Client: The target is an RloB family protein from Streptosporangiales: MVPRRSSMRPSSLSSSKRVISSMPRGNRPLDRKSGKPKPPRKRLSIYCEGRVTEKIYFCGLRSTLRAANVDVRVVPTKGNSHSIVRYAINDTGLARRSDIDFQRGDQVWCVFDVEAPQCHPGIEEAEKLASKYGIKLAVSNPCFELWLLLHFQEQRAYLTTANACTKLAVHLPDYNKRISFDAFAELYSGGRSRAVDLGAKFGEAANLVERNPWSSVWVLVDHIKSFSNE

The starting nanobody, our first reference, is: QVQLQESGGGLVQAGGSLRLSCAAAGRTFSTDAMGWFRQAPGKEREFVGTMLLDIGTTYYADSVKGRFIISRDNAKNTVYLQMNSLKPEDTAVYYCAASGPLYIFGTSNRYWGQGTQVTVSS

The predicted pose of the binder on its target:
């Protein structure tokens, strides 16, 4: 026998004088007035590499959205820059979907690293594909750990992926274990400011590979935080 | 394809105010930021300010911060630049620009309007 799930009713109104546990009966189903149904929440889907770091960061951020008007979906994937974008296109069905979902404000984001000193192949293809399907990109050069590092300190000089990880570990002695998102939440304002300043520094550089160090993850985080209520 | 049309330029006395408008037409799902650049005679085009359309967040160049305000009309695809306390140094052709989230600050990979002249006399 399948166990019965306890249900929670937001409305506690009706009640008390009758046996309430039964479904409303009514031979007036057409009179079931209610206000308009609550519109579906917007969905913001985040496709990222399946590394523990990105998952902890975005799932932690999502859990801070109390009473949010958006459904944040974190989807770890395997692969490199353009493979993540292709995965997102297939998983969301964007090649077959109408413009209606975009009009409702649903968003698809792909998160990936440039890497240094050897960049991922297919970054330009990832940009072209994302643009074609209205997918937004959040990119870190050399890597997501640079975005995390900016929460703790400035970084203006070139660095490799290995350098970023080493520098981050100074601030997070338990890195690669379960890290607390609370530390990043408290440091977000400073990290955001540093990432914005790097964006302004590299403003004329058209090639993403040349923007080192740099991260646009702050744009994605700002979008997510904008949906928080109270 | 996004098409941008500026309006509202003109001649104004130093210390005065002017409001520029930028109407967007065409497909906008590939653009996340709309903003303003300017180009004075003999100089390179420079960033003035931008707004992230989905969230309303703005960012300004230091030279205009506190004097210029970007706003939008949610019912229309129109972004405004309110320019207050104008100085002769603000004299330039002002360009509306639109881009995705990777290209907020630079001149690359964006759509441009035709430009509108702003002249601030002393």
């Amino acid at each position: 026998m399948v166990p019965r799930r306890s249900s929670m009713r937001p409305s506690s109104l009706s009640s008390s004088k009758r046996v309430i546990s039964s479904m409303p009966r009514g031979n007036r189903p057409l009179d079931r007035k209610s206000g308009k149904p609550k519109p579906p929440r917007k969905r913001l889907s985040i496709y990222c590499e399946g590394r523990v770091t990105e998952k902890i960061y975005f799932c932690g951020l999502r859990s801070t959205l109390r009473a949010a008007n958006v459904d944040v979906r974190v989807v770890p994937t395997k692969g490199n820059s353009h493979s993540i974008v292709r995965y997102a296109i297939n998983d969301t069905g964007l090649a077959r979907r109408s413009d209606i979902d975009f009009q409702r404000g649903d968003q698809v984001w792909c998160v990936f690293d440039v890497e240094a000193p050897q960049c991922h192949p297919g970054i330009e293809e990832a940009e072209k594909l994302a643009s074609k399907y209205g997918i937004k990109l959040a990119v870190s050069n050399p890597c997501f750990e640079l975005w995390l590092l900016l929460h703790f300190q400035e970084q203006r000089a070139y660095l490799t992926t290995a350098n970023a990880c080493t520098k981050l570990a100074v601030h997070l002695p338990d890195y690669n274990k379960r890290i607390s998102f609370d530390a990043f939440a408290e440091l977000y304002s400073g990290g955001r400011s540093r990432a914005v300043d790097l964006g302004a520094k590299f403003g004329e550089a058209a090639n993403l590979v040349e923007r080192n160090p740099w991260s646009s993850v702050w744009v994605l985080v700002d979008h997510i935080k904008s949906f928080s209520n109270e | 394809q996004v098409q941008l049309q500026e309006s509202g330029g003109g001649l104004v006395q130093a210390g005065g105010s002017l409001r520029l408008s930028c109407a967007a037409a065409g497909r906008t799902f590939s653009t996340d930021a709309m903003g303003w650049f300017r180009q004075a005679p003999g100089k390179e085009r420079e960033f003035v300010g931008t707004m992230l359309l989905d969230i309303g967040t703005t960012y300004y160049a230091d030279s205009v911060k506190g004097r210029f305000i970007i706003s939008r009309d949610n019912a229309k695809n129109t972004v405004y630049l309110q320019m207050n306390s104008l100085k002769p140094e603000d004299t330039a052709v002002y360009y509306c620009a639109a881009s995705g989230p990777l290209y907020i600050f630079g001149t690359s990979n964006r759509y441009w309007g035709q430009g509108t002249q702003v002249t601030v006399s002393s």

Where does it sit?

Consultant: On a largely helical surface. Numbering each chain sequentially, without an antibody scheme, CDR2 meets target Val196 and His223, while CDR3 covers target Leu137, Trp218 and the loop around Glu204. All structures and binding effects here are computed predictions, not laboratory measurements.

Client: What about L102Y with N109L? Binder Leu102 lies against target Leu137, Val139, Leu208 and Trp214; binder Asn109 grazes target Ala206.

Consultant: A large predicted loss. The mutant has no reliable placement. Tyrosine may fit that hydrophobic patch poorly, but either change could be responsible.

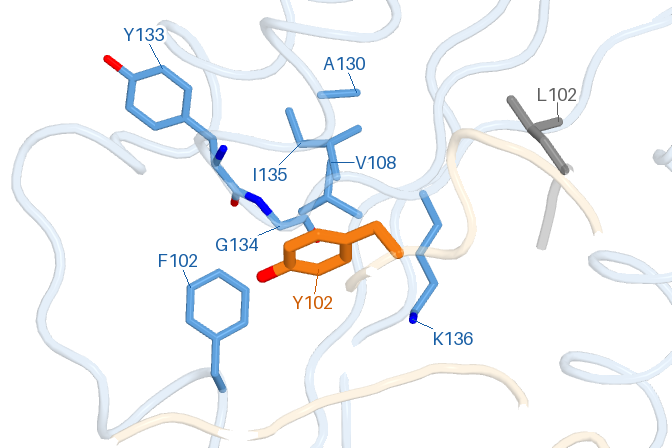
L102Y overlaid on the earlier pose near target Tyr133 and Lys136, with the old side chain gray, the new orange and target residues blue. Throughout, dashed lines are the polar contacts of just the one model drawn; the description keeps to bonds found in a majority of the models.

Client: And L52I with T107K? Binder Leu52 brushes target Trp218 and Val219, and binder Thr107 hydrogen-bonds to target Glu204.

Consultant: The modelled interaction gets stronger, making this the reference. The binder shifts, settling Ile52 against target Trp218 and Val219, and Lys107 against target Ala205. Closer hydrophobic packing may help, though neither change is tested alone.

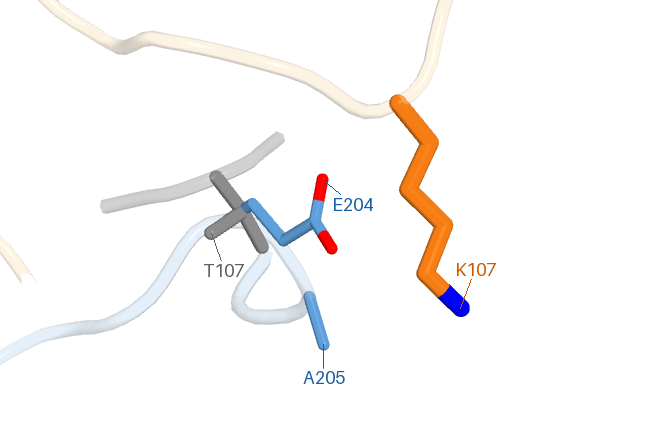
T107K beside target Glu204 and Ala205, with the old binder overlaid on the new pose.

Client: P101I? The proline touches target Glu127, Ala130, Ser131 and Leu137.

Consultant: Predicted affinity rises, and the change is kept. With another shift, binder Ile101 meets target Trp109, Lys136, Leu137 and Val219, while binder Tyr103 regains its hydrogen bond to target Glu127. Isoleucine probably reaches nonpolar surface that proline's compact ring cannot.

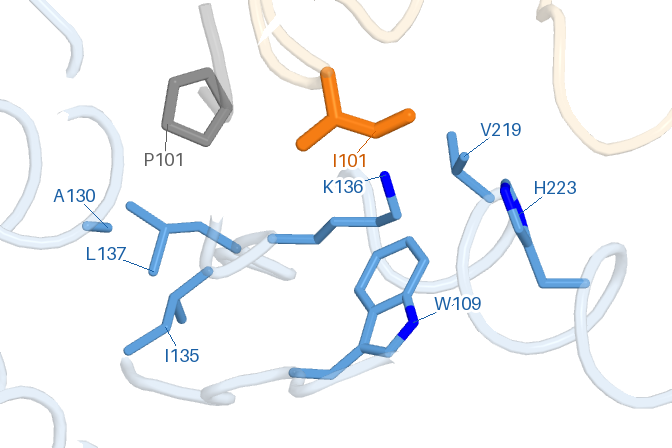
P101I among target Trp109, Lys136, Leu137 and Val219.

Client: How about T57F and S108R? Binder Thr57 skims target Arg192; binder Ser108 hydrogen-bonds to target Glu204's backbone and touches Ala206.

Consultant: A predicted gain, so both join the reference. Binder Phe57 rests on target Arg192, Val196 and Trp218, and binder Arg108 adds a hydrogen bond to target Ala205's backbone. The ring's breadth, arginine's reach, or both may contribute.

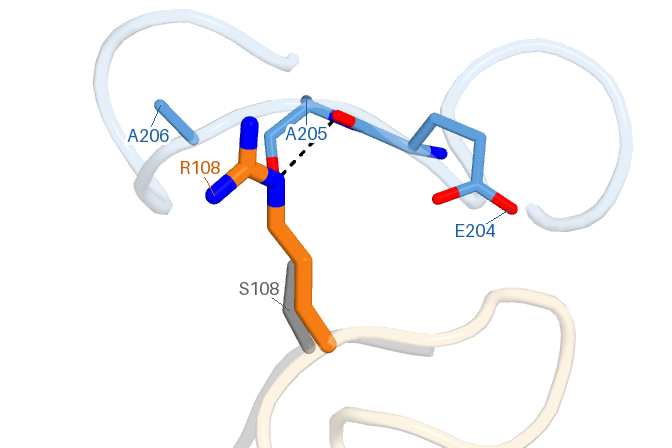
S108R alongside target Glu204, Ala205 and Ala206.

Client: Suppose that ring and that backbone-bonding arginine give way to F57V and R108I?

Consultant: The modelled interaction gets weaker, and the reference stands. Binder Val57 hardly reaches target Arg192 and Asp222, while binder Ile108 touches the target loop without hydrogen bonds. Valine is probably too small, and isoleucine's side chain has no donor, but their shares are unknown.

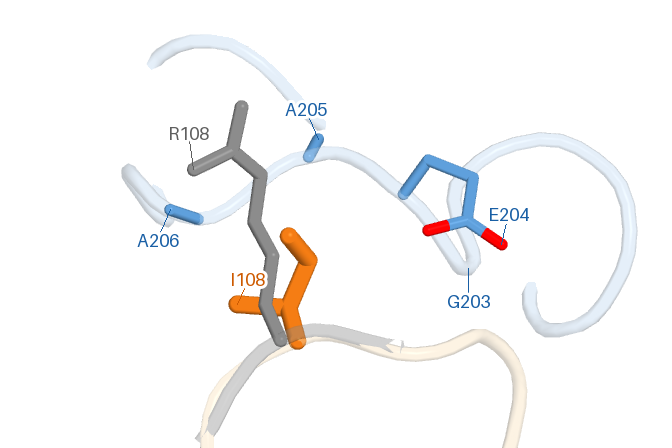
R108I beside the target loop from Gly203 to Ala206.

Client: What does D54W do? The aspartate rests against target His223.

Consultant: Predicted affinity is about level, so aspartate stays. Tryptophan adds contact with target Trp109, Lys136 and Val219, but binder Arg108 loses its bond to target Ala205, possibly offsetting that.

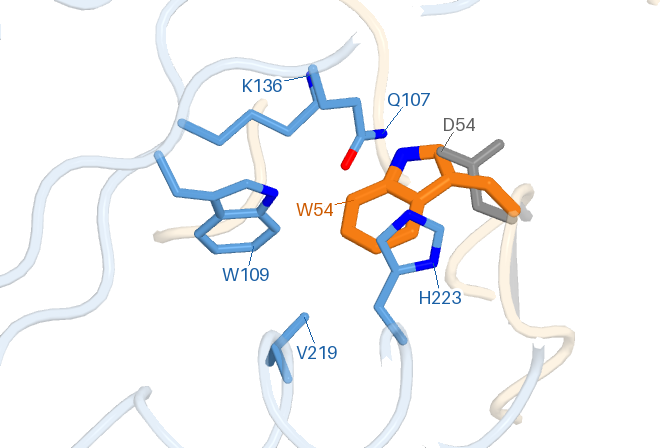
D54W near target Trp109, Lys136, Val219 and His223.

Client: And I101L? In the reference, this isoleucine contacts target Trp109 and Val219.

Consultant: No clear predicted gain or loss; isoleucine remains. Leucine keeps both partners and adds target Lys136, suggesting that either aliphatic shape fits.

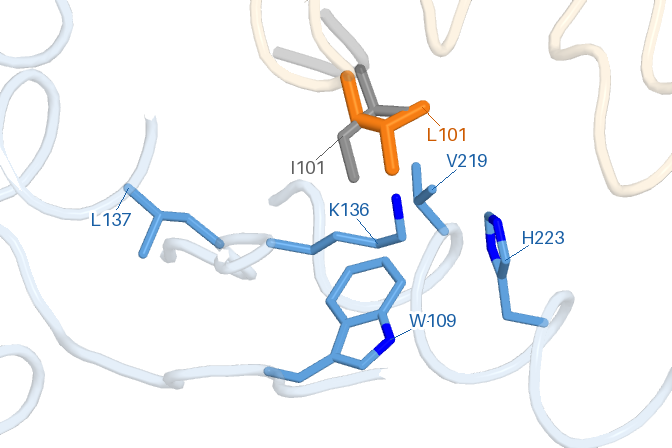
L101 replacing isoleucine in I101L, near target Trp109, Lys136 and Val219.

Client: What of I101R with L102G? Beside Ile101 on that patch, binder Leu102 touches target Leu137, Leu208 and Trp214, and its backbone bonds to target Arg211.

Consultant: Predicted affinity falls sharply, and neither is kept. No dependable pose emerges. Putting charge into a nonpolar patch and removing leucine's side chain could each be costly.

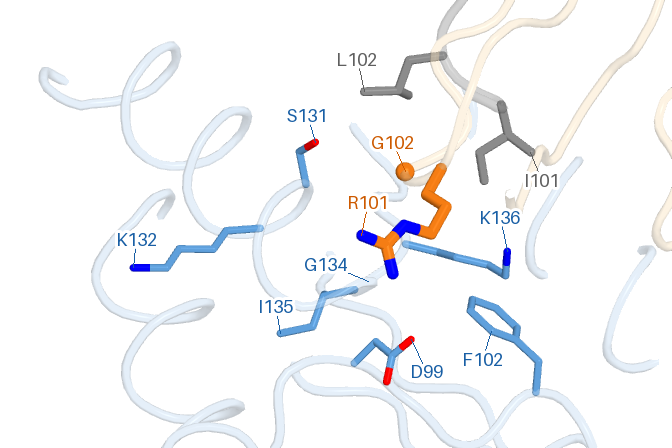
I101R and L102G overlaid on the earlier pose, near target Ser131, Ile135 and Lys136.

Client: R27E and T28N? Neither CDR1 residue holds a consistent target contact.

Consultant: The modelled interaction is essentially unchanged, as is the reference. The replacements find no lasting partner either, which probably explains why reversing a charge matters so little.

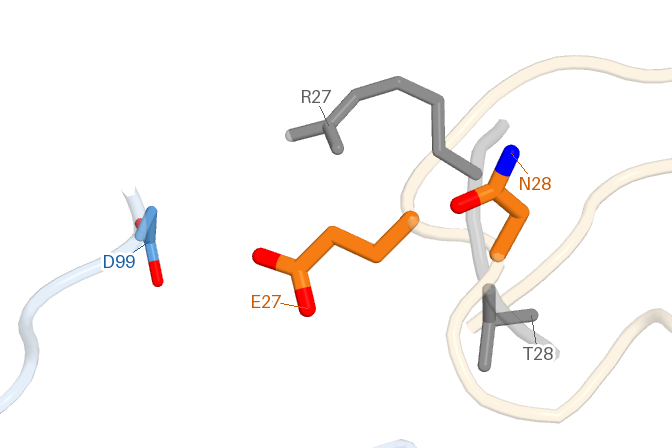
R27E and T28N with target Asp99.

Client: How about Y59S with R108L? Binder Tyr59 covers target Val196 and Ala200, and Arg108 bonds to the backbone of target Glu204 and Ala205.

Consultant: The predicted loss is large, so both are dropped. The binder shifts, its Ser59 loses touch, its Leu108 only grazes target Glu204, and its Lys107 lets go of that glutamate. Removing aromatic packing and hydrogen bonds together plausibly loosens separate supports.

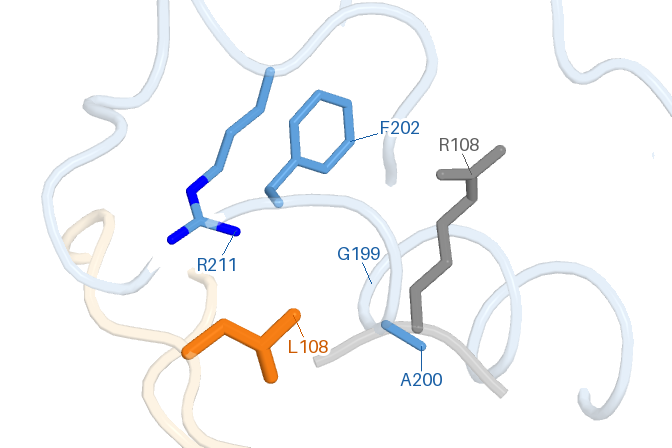
R108L near target Ala200, Phe202 and Arg211, with the old binder overlaid on the new pose.

Client: And F29L? The phenylalanine lies against target Gly134.

Consultant: Predicted affinity holds steady, and phenylalanine stays. Leucine merely brushes target Phe102, so the original contact seems dispensable.

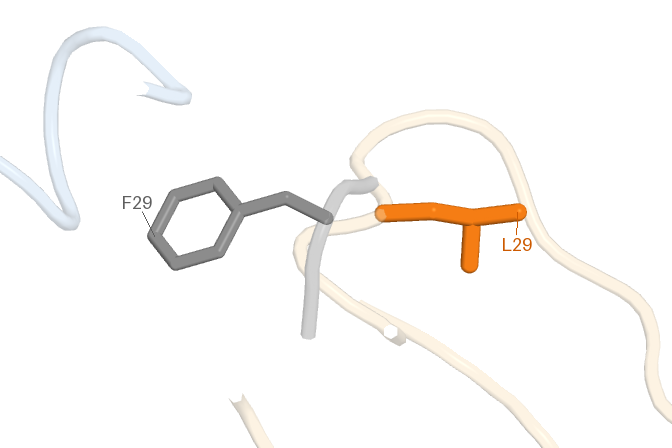
F29L with the old binder overlaid on the new pose and no target residue close enough to draw.

Client: What about F29Q with D54S, where the old residues touch target Gly134 and His223 respectively?

Consultant: The modelled interaction is much the same, and the reference is retained. Glutamine skims target Phe102 and Lys136, and serine scarcely reaches target His223. Both positions appear tolerant.

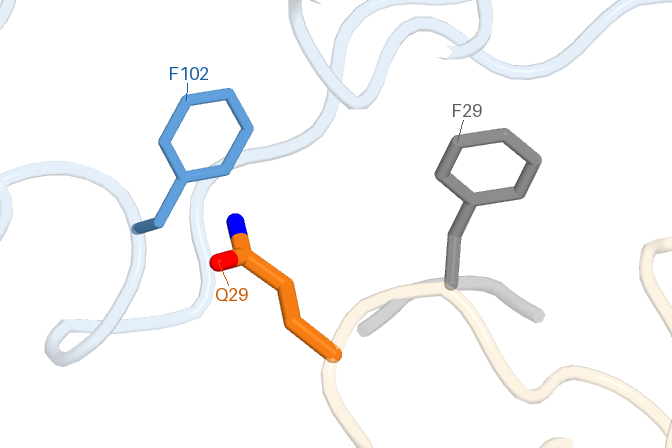
F29Q near target Phe102, with the old binder overlaid on the new pose.

Client: R27D with F105T? Binder Arg27 has no regular partner, while binder Phe105 lies over target Gly199 and Ala200.

Consultant: The modelled interaction gets far weaker, so neither carries forward. The mutant cannot be placed confidently. Since position 27 tolerates glutamate, F105T is the likelier cause, though not isolated: small glycine and alanine leave a flat helix face suited to a ring.

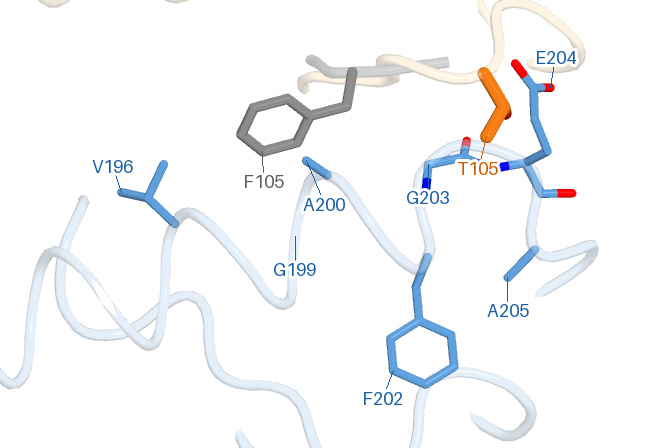
F105T overlaid on the earlier pose, near target Gly199, Ala200 and Gly203.

Client: And D54E with F105Y, starting from those same contacts with target His223, Gly199 and Ala200?

Consultant: Predicted affinity falls, leaving the reference in place. Binder Glu54 hydrogen-bonds to target Gln107 and His223, and binder Tyr105 additionally touches target Gly203. Those contacts don't explain the result. The cost may lie nearby, where binder Lys107 loses packing with target Glu204, and binder Arg108 its bond to target Ala205.

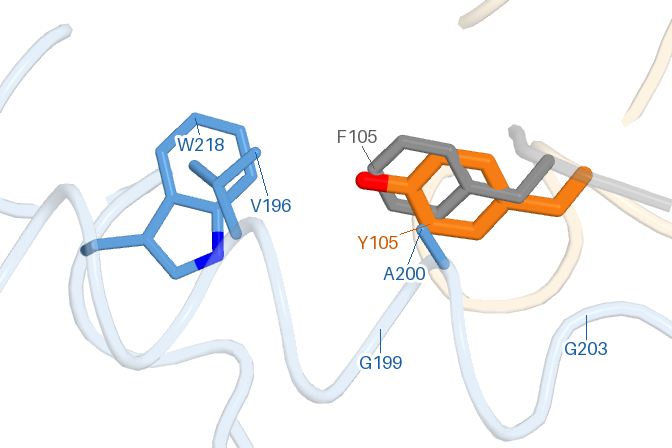
F105Y near target Val196, Gly199, Ala200 and Gly203.

Client: Which design comes out best overall?

Consultant: The one carrying L52I, T57F, P101I, T107K and S108R, a large predicted gain over the start with a confidently modelled interface: QVQLQESGGGLVQAGGSLRLSCAAAGRTFSTDAMGWFRQAPGKEREFVGTMILDIGFTYYADSVKGRFIISRDNAKNTVYLQMNSLKPEDTAVYYCAASGILYIFGKRNRYWGQGTQVTVSS

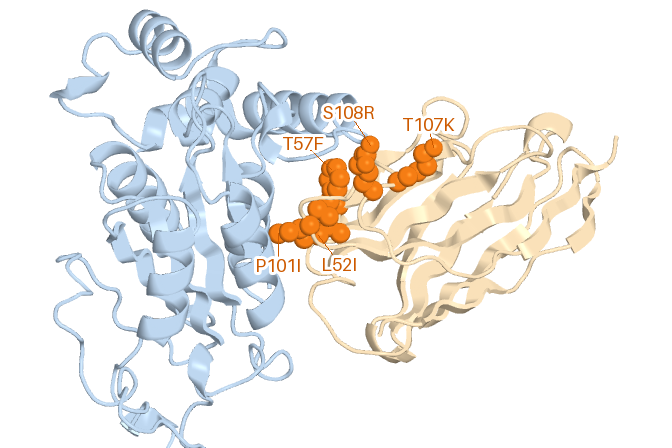
The final complex, with the target pale blue, the binder pale orange and side chains differing from the start as orange spheres.

Client: So what does this target want from a binder?

Consultant: The predictions favor aliphatic side chains at the centre: binder Ile52 on target Trp218 and Val219, isoleucine or leucine at 101 against target Trp109, and binder Leu102 against target Leu137, Leu208 and Trp214. They favor aromatic binder Phe57, Tyr59 and Phe105 along the target helix from Arg192 to Ala200, and binder Lys107 and Arg108 holding the target's Glu204 loop through backbone-involving hydrogen bonds. Most of these preferences are inferred from paired changes.

Binder positions 27, 28, 29 and 54 accept some substitutions without predicted benefit. The predictions argue against shrinking the aromatics, putting charge or very different sizes at 101 and 102, or making 108 aliphatic. Extra contacts alone are no promise of a predicted gain.